# Nanobody variants against FliW

The target was the flagellar assembly factor FliW from Microbacteriaceae.

Target sequence: MNLTFIAPPPGFDPHTVFDLTTVEGAAGLYTLEDVDGADLRLFLVAPQLFVPDYSPELTTEHFAPLGAADASDVDVFVVASIEDGAPVVNLLAPILVNPSTLSATQVILDEKDWPLRAELIRPAA

Starting nanobody, numbered sequentially along the chain: QVQLVESGGGSVQAGGSLRLSCAASGSSLSNYNVAWFRQAPGKGREGVAVIYMGPQYADAVKGRFTISQDNAKNTLYLQMNSLKPEDTAMYYCAAYSLADIWRPPFSTDGIDYWGQGTQVTVSS

Predicted complex (target, then binder):
């Protein structure tokens, strides 16, 4: 899925165009890579599989710049990283995607208690 | 499906630098998490650096070694600066599935592919 960010994600200036791709063999895991081959890659997680208690409240200021009429028109992803040898996700700053417009943005939630670093819950084996 | 061949090892004085290369064939390295491991004589194989949701480094090499990947050349690199005698080891390139997010990054268990190794010797 080719996405256009409404502004470069933090750390990726000036790049705004990225490919969102599923990872084979790992449901809910994605890569986000710039289309120019500059070796800029993030891992994204669909949080409903790994952080079932995550329920961010999105506002019109979050989704309207993506051309969305309400929160149900956007998909939510969270950036994964490694902390102390374990995978964690940033629940404070999700990436929002409107699949109808192919636009994306990273937002910072106003809600208290969403951590910058949360452990993933491993799906049952 | 990927073959890994290391090069760039050799002998160097303490404080010197070396750059290791790992050329891949048969598949793109972008399809894997990729790493450098090392094994000193009489010791177990230990992790040095890995690209696993970004670069990760063993404490012993932080600030001195840099892992990088050139996908156009399908090659993994390890830039080793400020080398010390304790860095003397056989250095191995390794690759494993991107889907394997639950394995500790420096574990040798579950590595899908290993190279043959390149020797680095650091003299005082």
């Amino acid at each position: 899925m080719n996405l256009t960010f409404i502004a470069p994600p933090p750390g990726f200036d000036p790049h705004t165009v990225f490919d969102l791709t599923t990872v084979e063999g790992a449901a809910g895991l994605y890569t986000l890579e710039d289309v120019d081959g500059a070796d800029l890659r993030l891992f994204l997680v669909a949080p409903q599989l790994f952080v079932p208690d995550y329920s961010p409240e999105l506002t019109t200021e979050h989704f309207a710049p993506l051309g969305a009429a309400d929160a149900s028109d956007v998909d939510v992803f969270v950036v994964a990283s490694i902390e102390d040898g374990a995978p964690v996700v940033n629940l404070l700053a999700p990436i929002l995607v409107n699949p109808s417009t192919l636009s994306a943005t990273q937002v910072i939630l106003d809600e208290k208690d969403w951590p910058l670093r949360a452990e993933l819950i491993r799906p049952a084996a | 499906q990927v073959q890994l061949v290391e090069s760039g090892g050799g002998s160097v004085q303490a404080g010197g630098s070396l750059r290791l290369s790992c050329a891949a064939s048969g598949s793109s390295l972008s399809n894997y998490n990729v790493a450098w491991f090392r094994q000193a004589p009489g010791k177990g194989r230990e992790g040095v650096a890995v690209i696993y949701m970004g670069p990760q480094y063993a404490d012993a090499v932080k600030g001195r070694f840099t892992i990088s990947q050139d996908n156009a050349k399908n090659t993994l690199y390890l830039q080793m600066n400020s080398l010390k005698p304790e860095d003397t080891a056989m250095y191995y390139c390794a690759a494993y599935s991107l889907a394997d997010i639950w394995r500790p990054p420096f574990s040798t268990d579950g590595i899908d592919y290993w190279g043959q190794g390149t020797q680095v010797t650091v003299s005082s």

All structures and binding changes described here were predicted computationally, and none was confirmed by measurement.

1. The first variant combined S30N, N33D, Y52P and L98F. In the binder's CDR1, Ser30 made a backbone hydrogen bond to target Arg41 and Asn33 grazed target Phe43. Tyr52 (CDR2) lay against target Ile82, and Leu98 (CDR3) against Phe43. Under these mutations, predicted affinity fell sharply. No reliable pose emerged, and the starting design remained the baseline. Proline may have distorted CDR2, or aspartate may have suited the nonpolar Phe43 poorly.

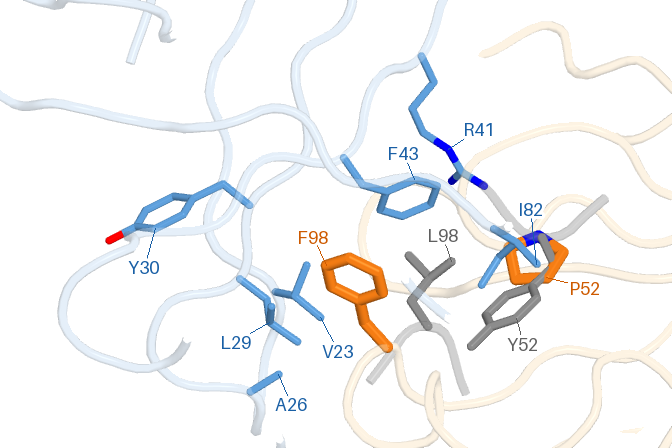
L98F and Y52P near target Arg41, Phe43 and Ile82, with old side chains gray, new ones orange and target residues blue. Only one of the repeated predictions is pictured each time, with dashes for its possible hydrogen bonds; the text follows the consensus of the predictions, so the two can differ.

2. Q56F replaced a CDR2 glutamine that rested on target Ile82. Predicted affinity was about the same as the baseline's, and the mutation was not kept. Phe56 still met only Ile82. Binder Ile101 and Pro105 gained packing with target Leu29 and Ile82, while binder Met53 lost Ile82 and Ala99 lost target Ala26, so the shifts may have cancelled.

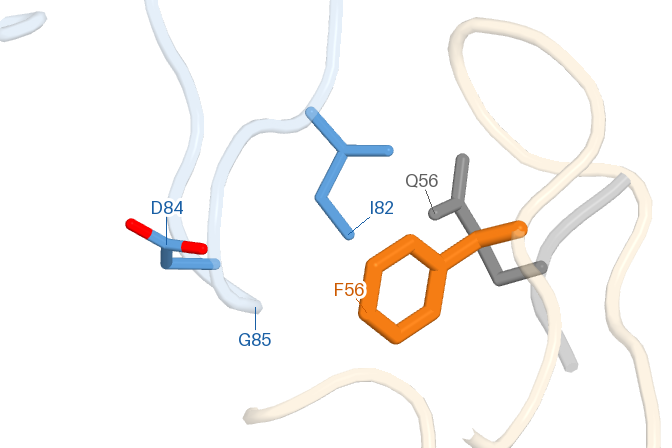
Q56F beside target Ile82, Asp84 and Gly85.

3. L98W, A99W, W102L and P105Y all fell in CDR3. Leu98 had contacted target Phe43, Ala99 the Gly25–Ala26 loop, and Pro105 Gly85, while Trp102 lay among target Phe50, Pro87, Leu120, Arg122 and Pro123. Together, the changes greatly decreased computed affinity and were discarded. The complex could not be modelled with confidence. Leucine probably filled less of the site around position 102, and the added rings may have crowded the others.

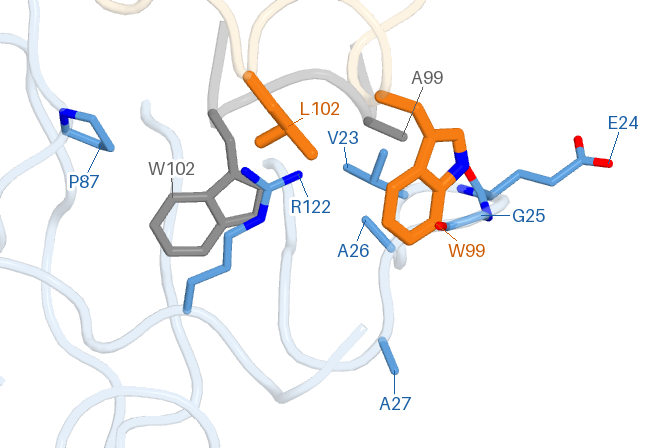
W102L and A99W laid onto the baseline pose, near target Gly25, Ala26, Pro87 and Arg122.

4. The next variant carried Y52L, I101N, P104S and P105R. Tyr52 sat against target Ile82, and Ile101 brushed target Leu29, Pro87 and Leu120. Both prolines faced target Gly85, Pro104 only lightly. Modelled with the target, this variant was a far weaker binder, with no dependable placement, and it was dropped. Removing two prolines may have loosened CDR3, and asparagine was a doubtful match for nonpolar neighbours.

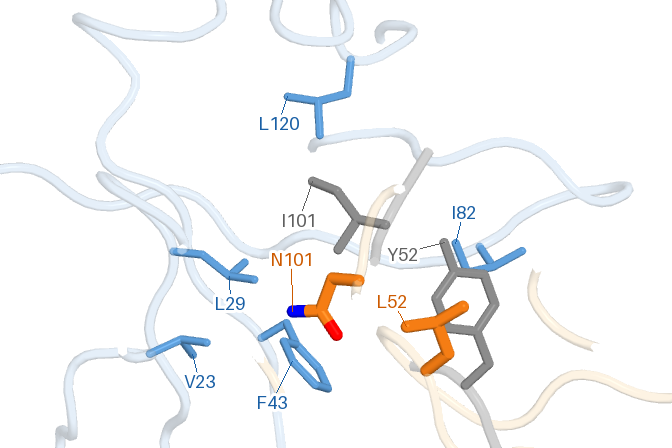
I101N and Y52L with target Leu29, Phe43, Ile82 and Leu120.

5. Y52E and I101H again altered the tyrosine on target Ile82 and the isoleucine near target Leu29, Pro87 and Leu120. The predicted binding verdict was much worse, and the baseline stood. The pose was uncertain. Both mutations brought more polar groups to hydrophobic surface, where shedding water is costly, but neither was tested alone.

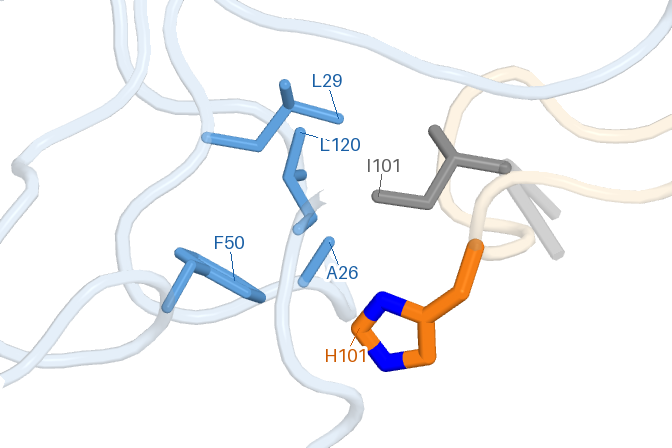
I101H laid onto the baseline pose, near target Ala26, Leu29, Phe50 and Leu120.

6. S28T, Q56L, L98K and I101L spanned the three CDRs. Ser28 had no lasting contact, Gln56 touched target Ile82, Leu98 touched target Phe43, and Ile101 skimmed its nonpolar neighbours. Under this set, predicted affinity dropped steeply, no credible complex formed, and nothing was kept. Lys98 was a plausible cause, since it would put a positive charge by Phe43 and not far from target Arg41.

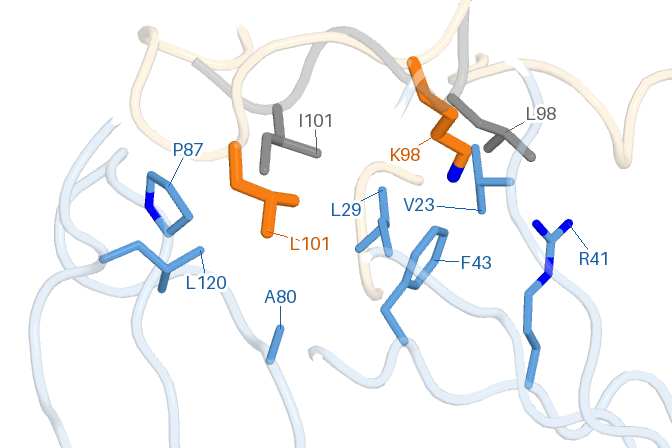
L98K and I101L laid onto the baseline pose, near target Leu29, Arg41, Phe43 and Leu120.

7. S30R and P105V changed the serine whose backbone bonded to target Arg41 and the proline against target Gly85. The variant's predicted affinity was higher, and it became the baseline. Arg30 kept the backbone bond and added a salt bridge to target Glu33, while Val105 preserved the Gly85 contact. The new ion pair probably outweighed any repulsion from nearby Arg41, although the valine's share was not isolated.

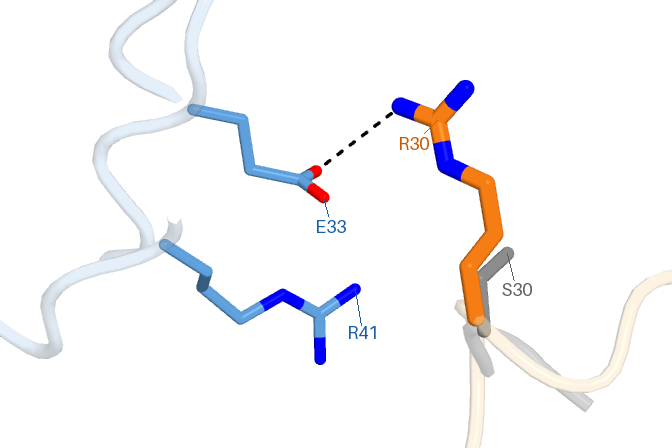
S30R with target Glu33 and Arg41.

8. R30Q replaced the arginine that paired with target Glu33 and bonded to Arg41. This single change decreased the binder's computed affinity, so Arg30 stayed. Gln30 retained the backbone bond, which does not require a particular side chain, but lost the salt bridge. Removing the like charge near Arg41 apparently did not compensate.

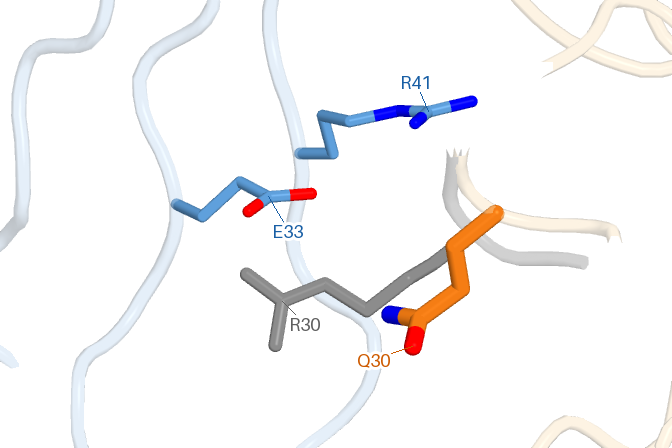
R30Q with target Glu33 and Arg41.

9. R30Y and A99F put rings in place of the arginine at target Glu33 and Arg41 and the alanine against target Gly25 and Ala26. In the model, this variant was a much weaker binder and was set aside. It had no trustworthy pose. Tyrosine could not form the salt bridge, and phenylalanine may have been too large to sit so close to the target's loop.

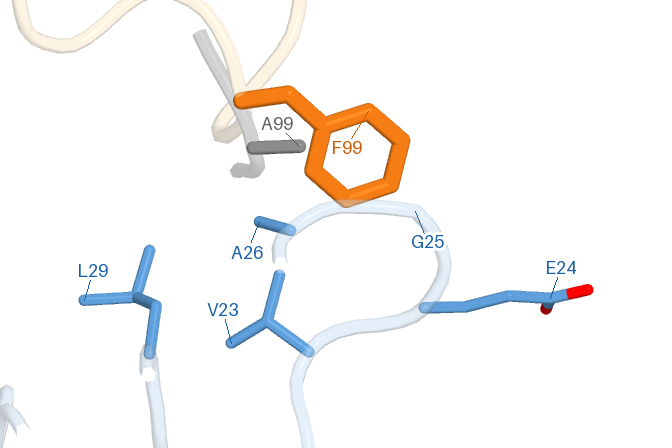
A99F beside target Val23, Glu24, Gly25, Ala26 and Leu29.

10. R30I and N31H changed the same arginine and an adjacent asparagine that had no stable target contact. The computed verdict on binding was worse, and neither was retained. Ile30 kept only the backbone bond to target Arg41, and His31 found no partner. As with glutamine, losing the pairing with target Glu33 was the likely cost.

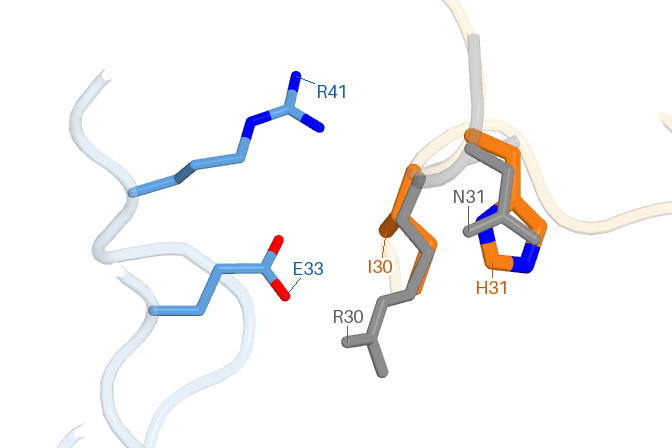
R30I and N31H near target Glu33 and Arg41.

11. Y52W, M53I, Q56W and A99I came next. Tyr52 and Gln56 touched target Ile82, Met53 lay across target Phe43, Ala80, Ser81 and Ile82, and Ala99 met target Gly25 and Ala26. Under these mutations, expected affinity went far down, leaving the baseline unchanged. No convincing pose was found. Two tryptophans and two branched side chains may have been too much bulk for these surfaces.

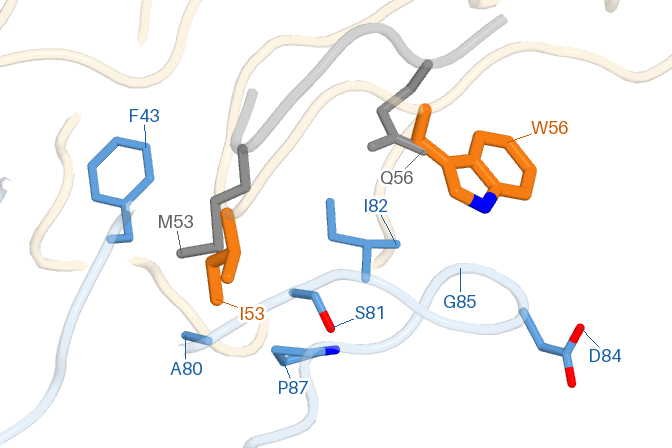
M53I and Q56W with target Phe43, Ala80, Ile82 and Gly85.

12. Y52R, M53L, W102F and R103S were made together. Tyr52 rested on target Ile82, and Met53 on target Phe43 and Ala80–Ile82. Trp102 contacted target Phe50, Leu120, Arg122 and Pro123, while Arg103 had no consistent partner. Predicted affinity was higher than the baseline's, and all four were carried forward. Phe102 kept the tryptophan's contacts and added target Pro87 and Ile121. Leu53 exchanged Ala80 for Pro87, Arg52 only grazed Ile82, and Ser103 brushed Arg122. In the binder's framework, Asn71 engaged target Asp39 more closely, though Asp70 also neared that like charge, and Val105 in CDR3 lost target Gly85. A better ring fit or less positive charge near Arg122 may have helped, but no one mutation could be credited.

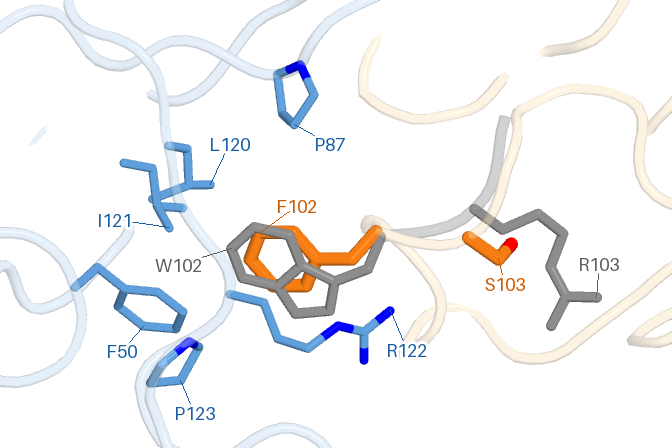
W102F and R103S with target Phe50, Pro87 and Leu120 to Pro123.

13. The following variant had R30P, R52Q, G54R and F102N. Arg30 had paired with target Glu33, Arg52 and Gly54 had skimmed target Ile82, and Phe102 had sat among target Phe50, Pro87 and Leu120–Pro123. These changes greatly decreased modelled affinity and were not adopted. The pose was unresolved. Proline removed the charge and backbone NH at position 30, and asparagine left a small polar group in a largely hydrophobic site; either could have mattered.

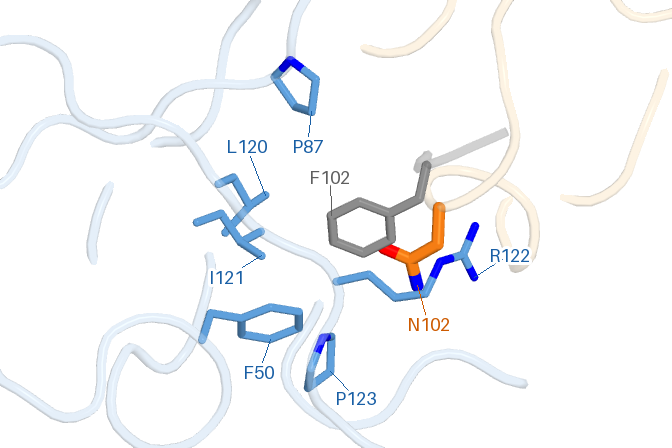
F102N laid onto the baseline pose, among target Phe50, Pro87, Leu120 and Pro123.

14. R52F and F102V changed the arginine at the edge of target Ile82 and the ring among target Phe50, Pro87 and Leu120–Pro123. The variant was predicted to be a far weaker binder, could not be placed reliably, and was dropped. Since the similar tyrosine had been tolerated at position 52, the likelier cause was valine being too short to fill the ring's site.

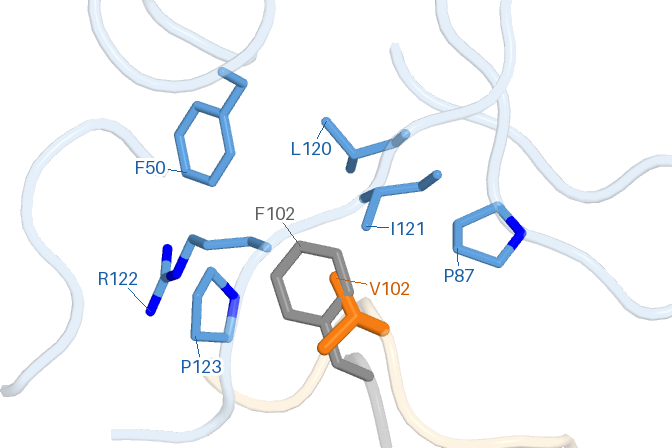
F102V with target Phe50, Pro87, Leu120 and Pro123.

15. Q56Y replaced the glutamine against target Ile82. The predicted verdict was improved binding, and the variant became the baseline. Tyr56 covered target Ile82, Asp84 and Gly85. Binder Leu53 traded Ile82 for target Ala80, Val105 regained Gly85, and Arg30 was no longer close to the charge of target Arg41. Wider coverage of the loop probably helped, with the hydroxyl perhaps suiting its polar edge. Q56F had given no gain, but on a different baseline, so the hydroxyl's role remained uncertain.

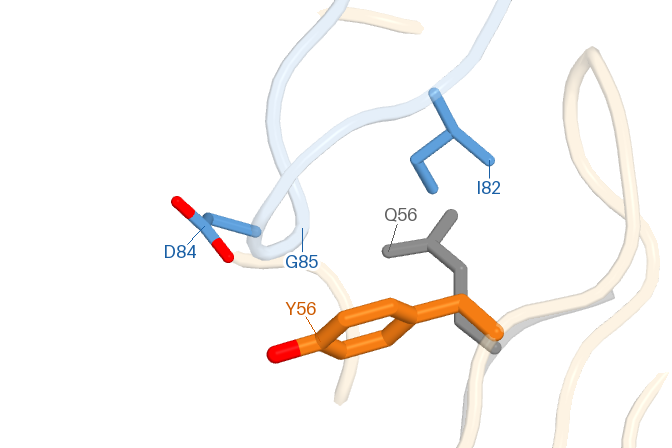
Q56Y beside target Ile82, Asp84 and Gly85.

Variant 15 was the best overall, with a confidently modelled interface and far stronger predicted binding than the start. It carried S30R, Y52R, M53L, Q56Y, W102F, R103S and P105V.

Final sequence: QVQLVESGGGSVQAGGSLRLSCAASGSSLRNYNVAWFRQAPGKGREGVAVIRLGPYYADAVKGRFTISQDNAKNTLYLQMNSLKPEDTAMYYCAAYSLADIFSPVFSTDGIDYWGQGTQVTVSS

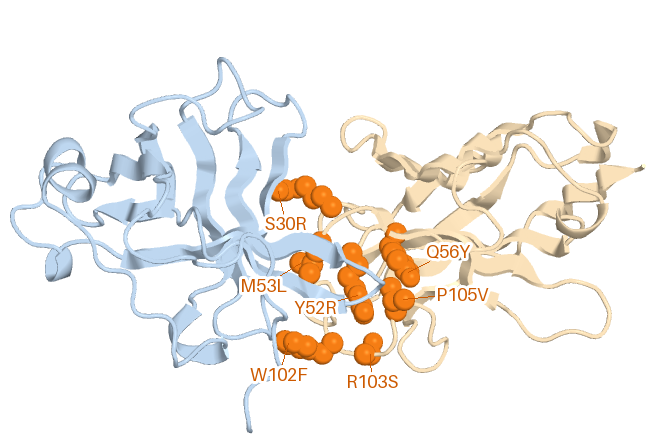
The final complex, with the target pale blue, the binder pale orange and side chains that differ from the start as orange spheres.

The predictions favored a mostly hydrophobic interface. At binder position 102 they favored an aromatic ring among target Phe50, Pro87 and Leu120–Pro123, with leucines at 53 and 98 on target Phe43 and tyrosine at 56 across target Ile82, Asp84 and Gly85. Small Ala99 suited the target's Gly25–Ala26 loop, nonpolar Ile101 and Val105 met target Leu29 and Gly85, and framework Asn71 hydrogen-bonded to target Asp39. Arginine was preferred at 30, probably for reaching target Glu33, although the final model showed only its backbone bond to Arg41.

The predictions disfavored a neutral residue at 30, a nonaromatic one at 102, bulk at 99, and polar or charged groups at 98 and 101. Only the first was tested by a single mutation, so the others remained tentative.